The target is a DUF5666 domain-containing protein from Bacteria candidate phyla.

Target sequence: MTNTDKWEKVEMAPTWDFEESSEMIGTFIITEDKVGPNESKMHTFDVEGSIFGVWGNTVLDDRLKQVQPGDKAKIVYVGLEKSEKSGREYKNFEVYRSKKIGKSDES

Starting nanobody, numbered sequentially along its chain: QVQLVETGGGLVQPGGSLRLSCTASGFTFSNYLTTWYRQAPGKQRELVAVITNFRGKTNYTDSVRGRFTISRDNTKNMVYLQMNSLKPEDTAVYYCNVSNNKSWGQGTQVTVSS

The predicted pose of the binder on its target:
């Protein structure tokens, strides 16, 4: 037998481009910490069968805390806002979660 | 061309266990985020579990957390789903997938019935 190595290109999942589409609707999968050279969070979603990453920031990270794996969520890029403390611009987002109907064990 | 093959399904009684295996040709699992999904008749495909590529971080939906375990064996290039304490609600066709793959395998049927 000849030794024939097979090589494949390693590709990262694409990130959602909120400049191209300000609204993303997808199922939340997982958050990874300290991703990339800036050690940002990466929030991973399933968008209609395709996997997309969403870069975190302080606003988005906080709003996603209430989203559980398997929840359908909508993330809307609202625009740039100015921090009162630093004067620097940051991206602002709104996050919506699909309501869970009839799933309560407390009652 | 990438193909995913799910195996290990079967008929099991409530409270039983099964281990599903995911194999693939044409790529190395440790380079990709790998998910398990399931689809029951008349329902949408739903997330079950995930394992990430580099650090192997896992996550689960609440319906399976504590009962199911996703794992990866890099020496065999395989991903597994260990399913314990199975319930009738777990009856579905189970699929694995990876972040860059655009087509699903045939899946493996899991049936939990007395």
């Amino acid at each position: 037998m000849t030794n024939t190595d097979k090589w494949e290109k390693v590709e990262m999942a694409p990130t959602w481009d909120f400049e191209e589409s300000s609204e993303m609707i997808g199922t939340f999968i997982i958050t990874e910490d300290k991703v990339g050279p800036n050690e940002s969070k990466m929030h991973t979603f399933d968008v209609e069968g395709s996997i997309f990453g969403v870069w975190g920031n302080t606003v988005l990270d906080d709003r996603l805390k209430q989203v559980q794996p398997g929840d359908k969520a909508k993330i809307v890029y609202v625009g740039l806002e100015k921090s009162e403390k630093s004067g620097r611009e940051y991206k602002n987002f709104e996050v919506y979660r699909s309501k869970k109907i009839g799933k309560s064990d407390e009652s | 061309q990438v193909q995913l093959v799910e195996t290990g399904g079967g008929l099991v009684q409530p409270g039983g266990s099964l281990r599903l295996s995911c194999t693939a040709s044409g790529f190395t699992f440790s380079n990709y985020l790998t998910t398990w999904y399931r689809q029951a008749p008349g329902k949408q495909r739903e997330l079950v579990a995930v394992i990430t590529n580099f650090r192997g971080k896992t996550n689960y939906t609440d319906s399976v957390r504590g009962r199911f375990t996703i794992s990866r064996d890099n020496t065999k290039n395989m991903v597994y789903l260990q399913m314990n304490s199975l319930k009738p609600e777990d009856t579905a066709v189970y699929y694995c997938n990876v972040s860059n793959n655009k087509s699903w395998g045939q899946g493996t049927q899991v049936t939990v019935s007395s």

All structures and binding effects described here are predicted by computation, not measured in a laboratory.

Following V50L, the target is predicted to be bound far less well than by the starting design, which remains the current lead. The binder's Val50, in CDR2, rests against the target's Ile29 and Ile30, whereas the leucine variant finds no reliable binding pose. Leucine is also hydrophobic but reaches farther, which suggests a snug fit here.

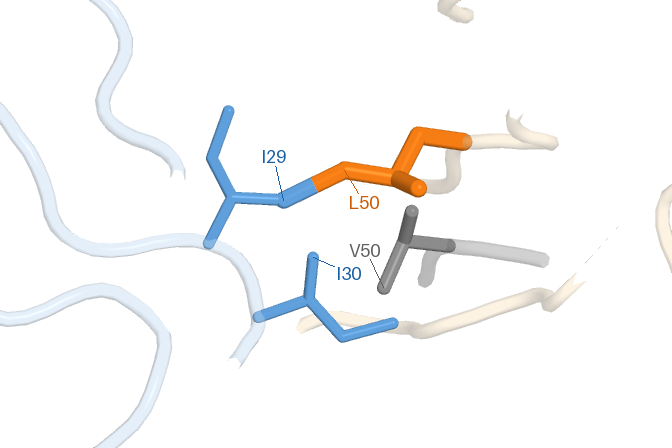
V50L beside the target's Ile29 and Ile30, with the old side chain in gray, the new one in orange and target residues in blue. In every panel, a dashed line is a polar contact in that particular model; a bond that most other predictions lack is treated as absent in the text.

The next round tries F29R, and the binder is likely tighter than the current lead. Neither side chain at this CDR1 position touches the target consistently, so the effect seems indirect. The pose shifts: the binder's Tyr32 settles against target Met12 and Ala13, and its Arg55 gains a hydrogen bond to the backbone of target Asp33, while its Lys57 loses one to the backbone of target Thr31. F29R is carried forward.

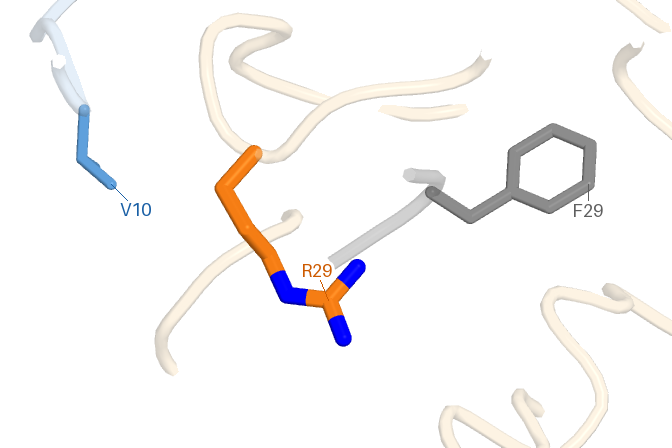
F29R near the target's Val10, with the old binder laid onto the new pose.

V50R probably impairs binding severely, according to the prediction. Valine's contacts with the target's Ile29 and Ile30 give way to an uncertain pose. A long, charged arginine is presumably hard to bury against these hydrocarbon side chains, and Val50 stays.

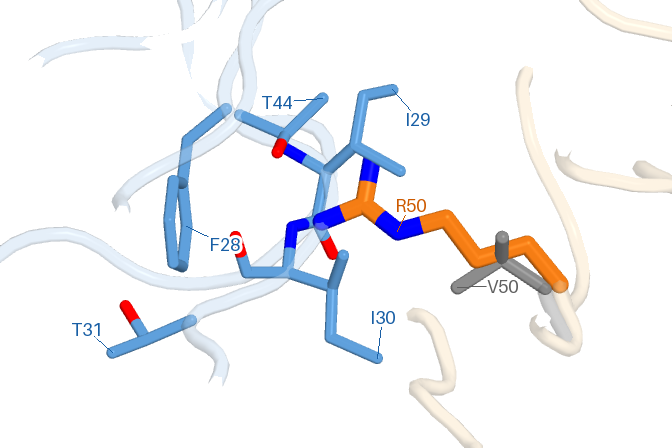
V50R laid onto the earlier design's pose, with target residues Phe28 to Thr31 and Thr44.

Introducing Y32G and N59F together greatly decreases the predicted affinity. In the current lead, Tyr32 lies along the target's loop from Glu11 to Pro14. The binder's Asn59, in CDR2, hydrogen-bonds to the backbone of target Ile29 and touches target Ile30 and Pro69. The pair removes an aromatic ring at one site and a polar amide at the other, leaving no dependable pose. Either could be responsible, and neither is kept.

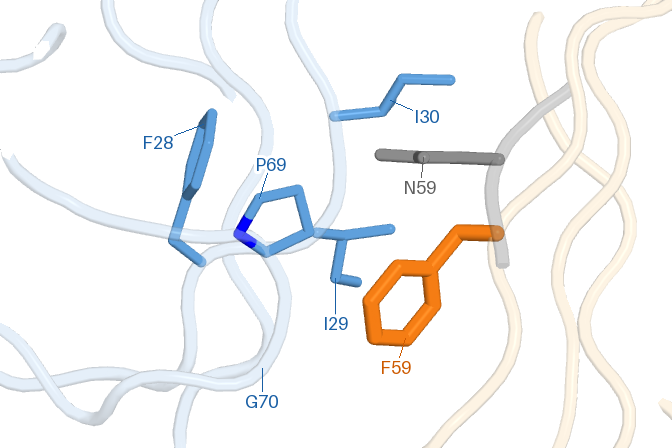
N59F with the target's Ile29, Ile30 and Pro69.

Taken on its own, T52S appears binding-neutral in the model. The binder's Thr52, in CDR2, leans on target Ile30 and Glu32; serine, a methyl group smaller, instead hydrogen-bonds to that glutamate. The binder's Phe54 gains contact with target Glu32, and its Lys57 gains a backbone hydrogen bond to target Thr31 and a salt bridge with target Asp33. Its Leu47, however, leaves target Ile29. The changes seem to balance, and the current lead stands.

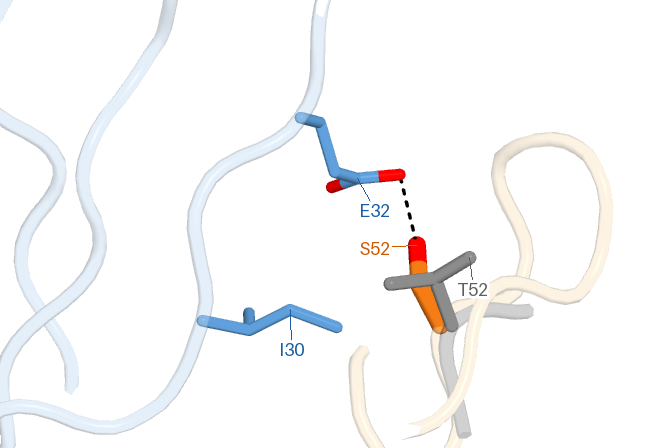
T52S with the target's Ile30 and Glu32.

Carrying N59W, the modelled complex appears less stable than that of the current lead. Tryptophan keeps only the contact with target Pro69, losing asparagine's touch on target Ile30 and its hydrogen bond to the target's Ile29 backbone. Elsewhere, the binder's Tyr37 loses its bond to target Asp46, and its Leu47 and Asn100 part from target Ile29 and Ile51, respectively. The bulky ring seems a poor replacement for a backbone-binding amide and is dropped.

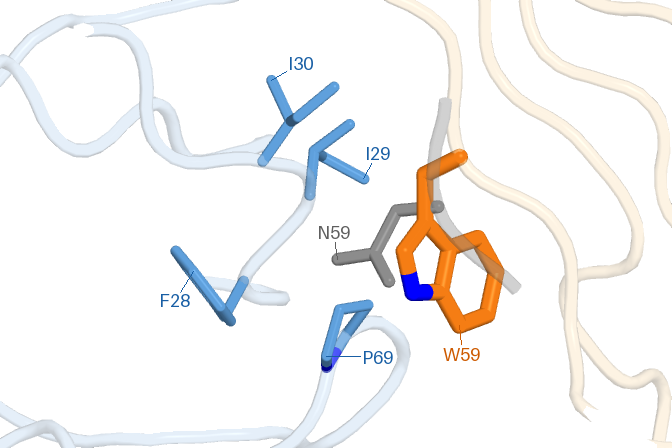
N59W with the target's Ile29, Ile30 and Pro69.

Following V50F, the target is expected to be bound much more weakly than by the current lead. No convincing pose emerges. Phenylalanine is nonpolar, but its ring probably cannot fit where valine meets the target's Ile29 and Ile30, so it is discarded.

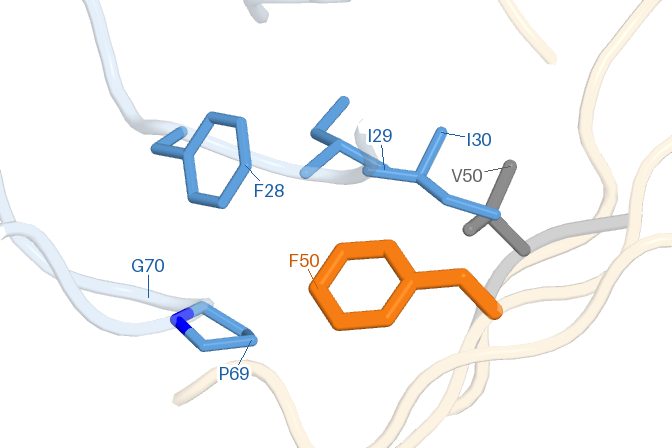
V50F with the target's Phe28, Ile29 and Ile30.

The next round pairs V50T with T52H, and the binder is likely far looser than the current lead. The original residues together cover target Ile29, Ile30 and Glu32, while the variant has no well-defined pose. Threonine keeps valine's shape but puts a hydroxyl on a hydrophobic patch, and histidine adds bulk at binder position 52. Their effects cannot be separated, and both are set aside.

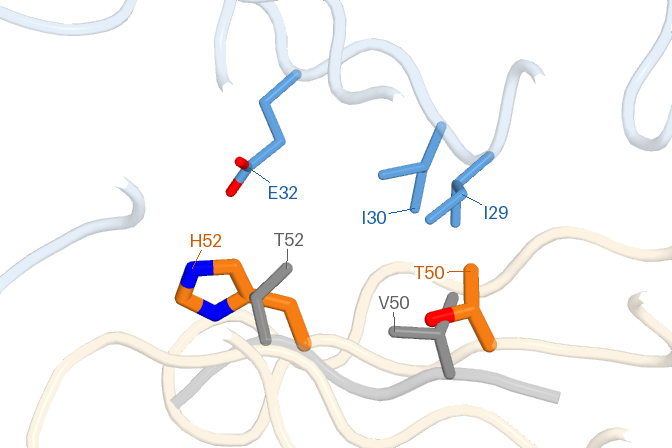
V50T and T52H with the target's Ile29, Ile30 and Glu32.

V50H probably does great harm to binding, as computed. Again the model cannot place the binder with confidence. Histidine is both larger and more polar than valine, supporting the inference that the target's Ile29 and Ile30 need a compact, nonpolar partner. Val50 remains.

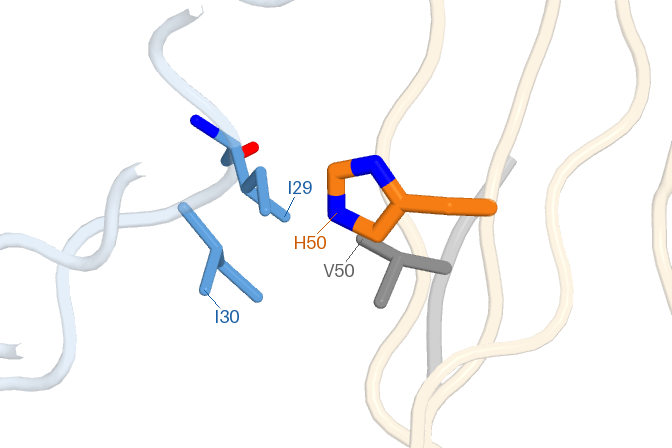
V50H with the target's Ile29 and Ile30.

Introducing T52S and S99D into the binder increases its predicted affinity. Ser52 again hydrogen-bonds to target Glu32, and Asp99, in CDR3, touches target Ile51 just as serine does. The binder's Tyr32 leaves target Glu11 and Ala13 to lie against target Glu32 and hydrogen-bond to it. The binder's Leu33 gains target Ile30, while its Leu47 loses target Ile29. Since T52S alone is about neutral, the gain seems to require S99D, by itself or in combination, although the aspartate's own contact does not explain why. Both substitutions enter the current lead.

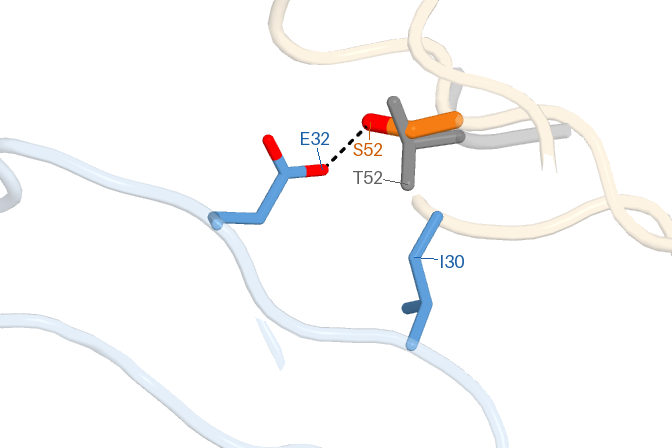
T52S with the target's Ile30 and Glu32.

Taken on its own, F54Y appears to leave predicted binding about the same. Both rings at this CDR2 position rest on the target's Met12 and Glu32, so the added hydroxyl seems tolerated without being useful. The binder's Lys102 loses a hydrogen bond to the backbone of target Gly49. Phe54 is retained.

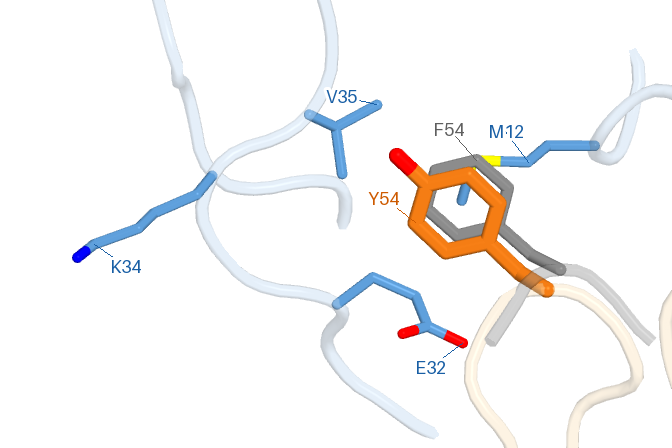
F54Y with the target's Met12 and Glu32.

Carrying Y32N and F54Y, the computed complex appears less stable than the current lead's. Asn32 preserves the hydrogen bond to target Glu32 but lacks tyrosine's ring contacts with that residue and target Met12. The binder's Tyr54 makes no lasting contact, and its Asp99 leaves target Ile51. Because F54Y alone is tolerated, the loss points to Y32N, at least in this pairing: a hydrogen bond apparently cannot stand in for the ring. Neither is adopted.

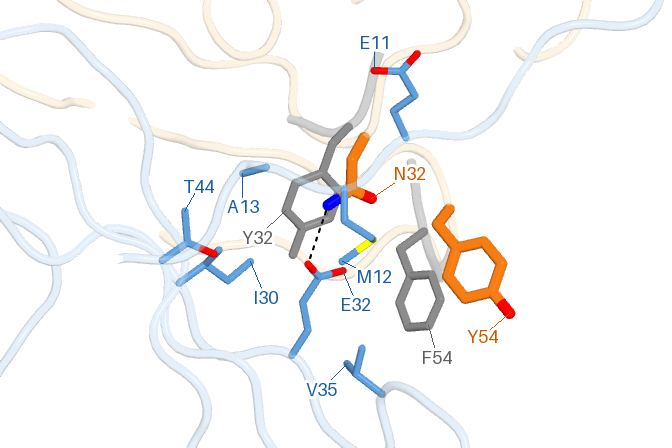
Y32N and F54Y with the target's Met12, Ala13 and Glu32.

Following N59L, the target is predicted to be bound less well than by the current lead. Leucine, similar in size to asparagine, still touches target Ile30 and Pro69, but its side chain cannot hydrogen-bond to the target's Ile29 backbone. That bond, also missing with tryptophan, is the likely cost, and a new contact between binder Tyr32 and target Thr44 does not make up for it. Asn59 stays.

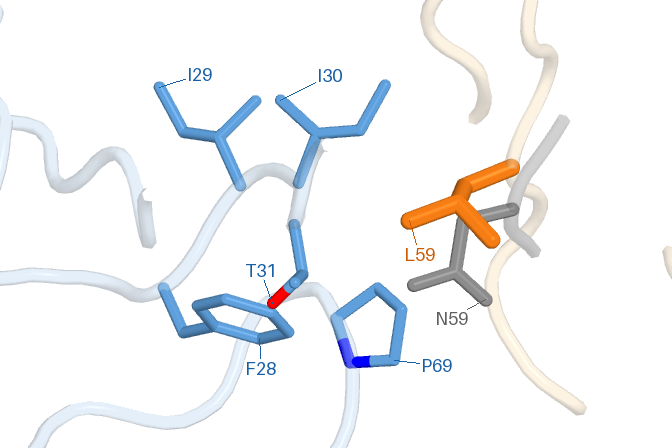
N59L with the target's Ile29, Ile30 and Pro69.

With F54L, the binder is likely looser than the current lead. Phenylalanine spans target Met12 and Glu32, whereas leucine only grazes the methionine, though the binder's Tyr32 picks up target Ala13. Given that tyrosine is tolerated here, a broad aromatic face seems to matter. Leucine is not kept.

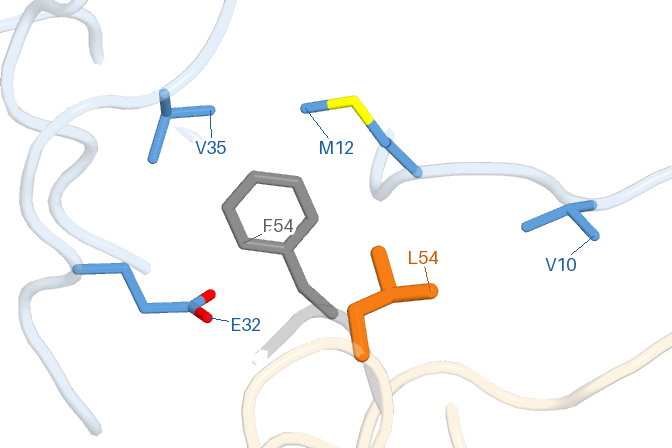
F54L with the target's Met12 and Glu32.

N100S probably improves binding, the model suggests. At this CDR3 position, both asparagine and serine touch target Ser50 and hydrogen-bond to the backbone of target Ile51. The smaller residue may fit more easily, but the unchanged contacts do not account for the gain. N100S joins the current lead.

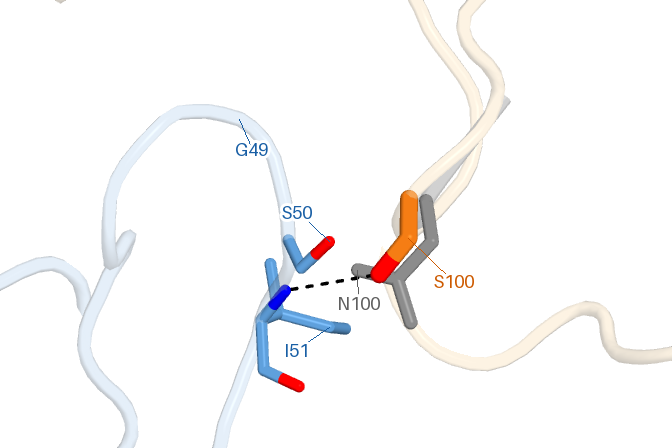
N100S with the target's Gly49, Ser50 and Ile51.

Introducing S30H into the binder decreases its expected affinity. Ser30, in CDR1, has no consistent partner on the target, while histidine reaches target Lys9 and hydrogen-bonds to its backbone. Meanwhile, the binder's Lys102 loses its hydrogen bond to target Ser50. A new contact at one edge may thus come at the expense of the fit elsewhere, and Ser30 is retained.

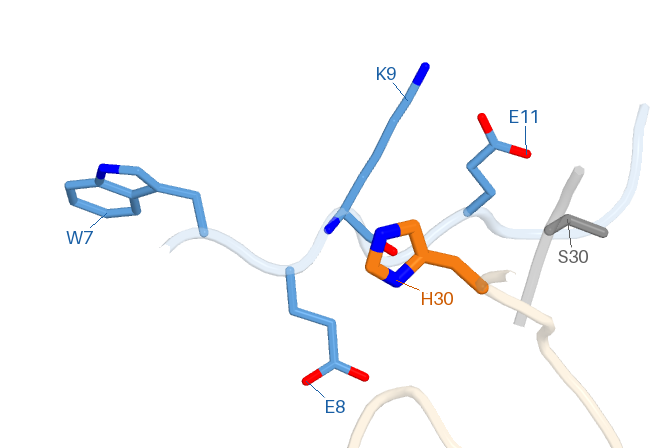
S30H with the target's Glu8, Lys9 and Glu11.

Taken together, S52T and D99E appear to disfavor predicted binding strongly. Threonine touches target Ile30 and Glu32 but loses serine's hydrogen bond to the latter, and the longer glutamate only brushes target Ile51. The binder's Leu47 regains target Ile29, but its Leu33 loses target Ile29 and Ile30, and its Tyr32 no longer rests on target Glu32. The extra bulk may unsettle these neighbors, though neither substitution can be singled out. Both are dropped.

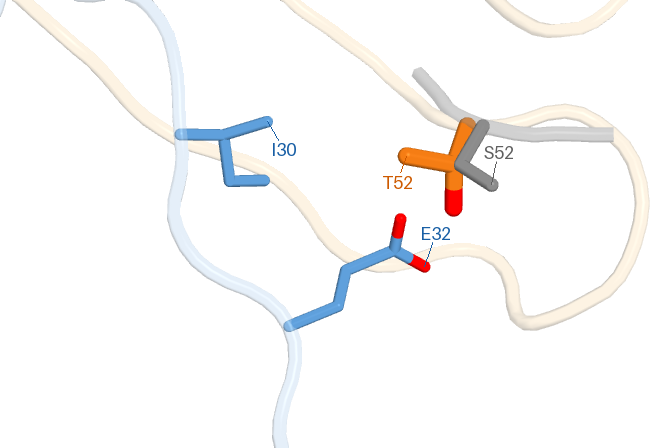
S52T with the target's Ile30 and Glu32.

Carrying S52N, the modelled complex appears far less stable than the current lead's. Asparagine keeps the hydrogen bond to target Glu32 and also presses against it, as does the binder's Lys57. However, the binder's Tyr32 and Phe54 both lose their ring contacts with that glutamate, and Phe54 also leaves target Met12. The larger amide plausibly crowds the rings out, so Ser52 stays.

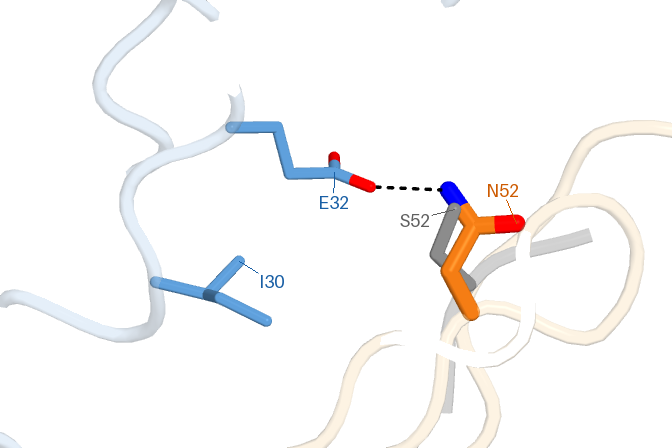
S52N with the target's Ile30 and Glu32.

Following L33M, the target is predicted to be bound far more weakly than by the current lead. The binder's Leu33, in CDR1, nestles among target Ile29, Ile30, Thr44 and Ile51, while methionine keeps only Thr44. The binder's Tyr32 also loses its hold on target Glu32, and its Phe54 leaves target Met12. Leucine's branched shape seems to fill this site in a way that an unbranched, flexible chain cannot, and the substitution is discarded.

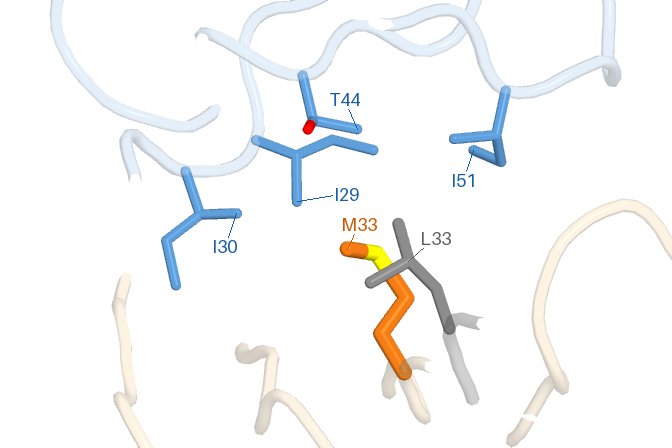
L33M with the target's Ile29, Ile30, Thr44 and Ile51.

The best design carries F29R, T52S, S99D and N100S. It is predicted to bind far better than the starting nanobody, with a confidently modelled interface.

Final sequence: QVQLVETGGGLVQPGGSLRLSCTASGFTRSNYLTTWYRQAPGKQRELVAVISNFRGKTNYTDSVRGRFTISRDNTKNMVYLQMNSLKPEDTAVYYCNVDSNKSWGQGTQVTVSS

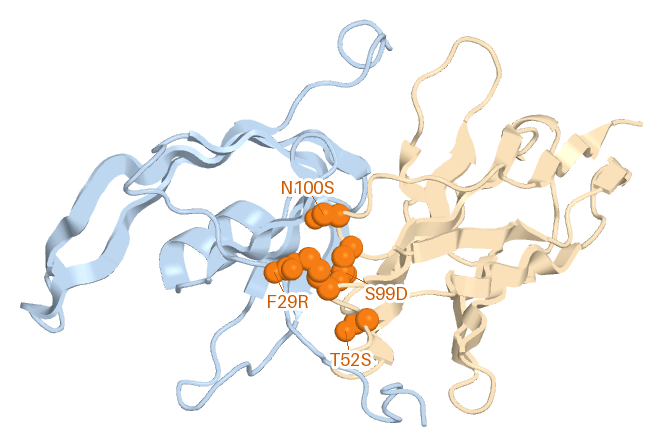
The whole final complex, with the target in pale blue, the binder in pale orange and side chains that differ from the start as orange spheres.

Against this target, the predictions favor a closely fitted hydrophobic center, with binder Leu33 and Val50 on the target's Ile29 and Ile30. Beside it, they favor aromatic rings at binder positions 32 and 54, lying on target Met12 and Glu32, and a small serine at position 52 that hydrogen-bonds to that glutamate. Binder position 59 does best with asparagine, which bonds to the target's Ile29 backbone. In CDR3, Asp99 (tested with Ser52) and Ser100 are favored next to target Ile51, while the binder's Arg29 seems to help indirectly.

Around this center, the modelled interface pairs binder Asn31 with target Glu8 and binder Tyr37 with target Asp46. The binder's Arg55 and Lys57 converge on target Asp33, its Lys102 bonds to target Gly49 and Ser50, and its Leu47 rests on target Pro69 and Gly70. None of these binder residues is varied, so their importance is untested.

The predictions argue against larger residues at binder position 50, methionine at 33, asparagine at 52, histidine at 30, hydrophobic replacements at 59, and removing the ring at 32 or 54. They favor preserving the fit of neighboring residues over adding a contact that disturbs it.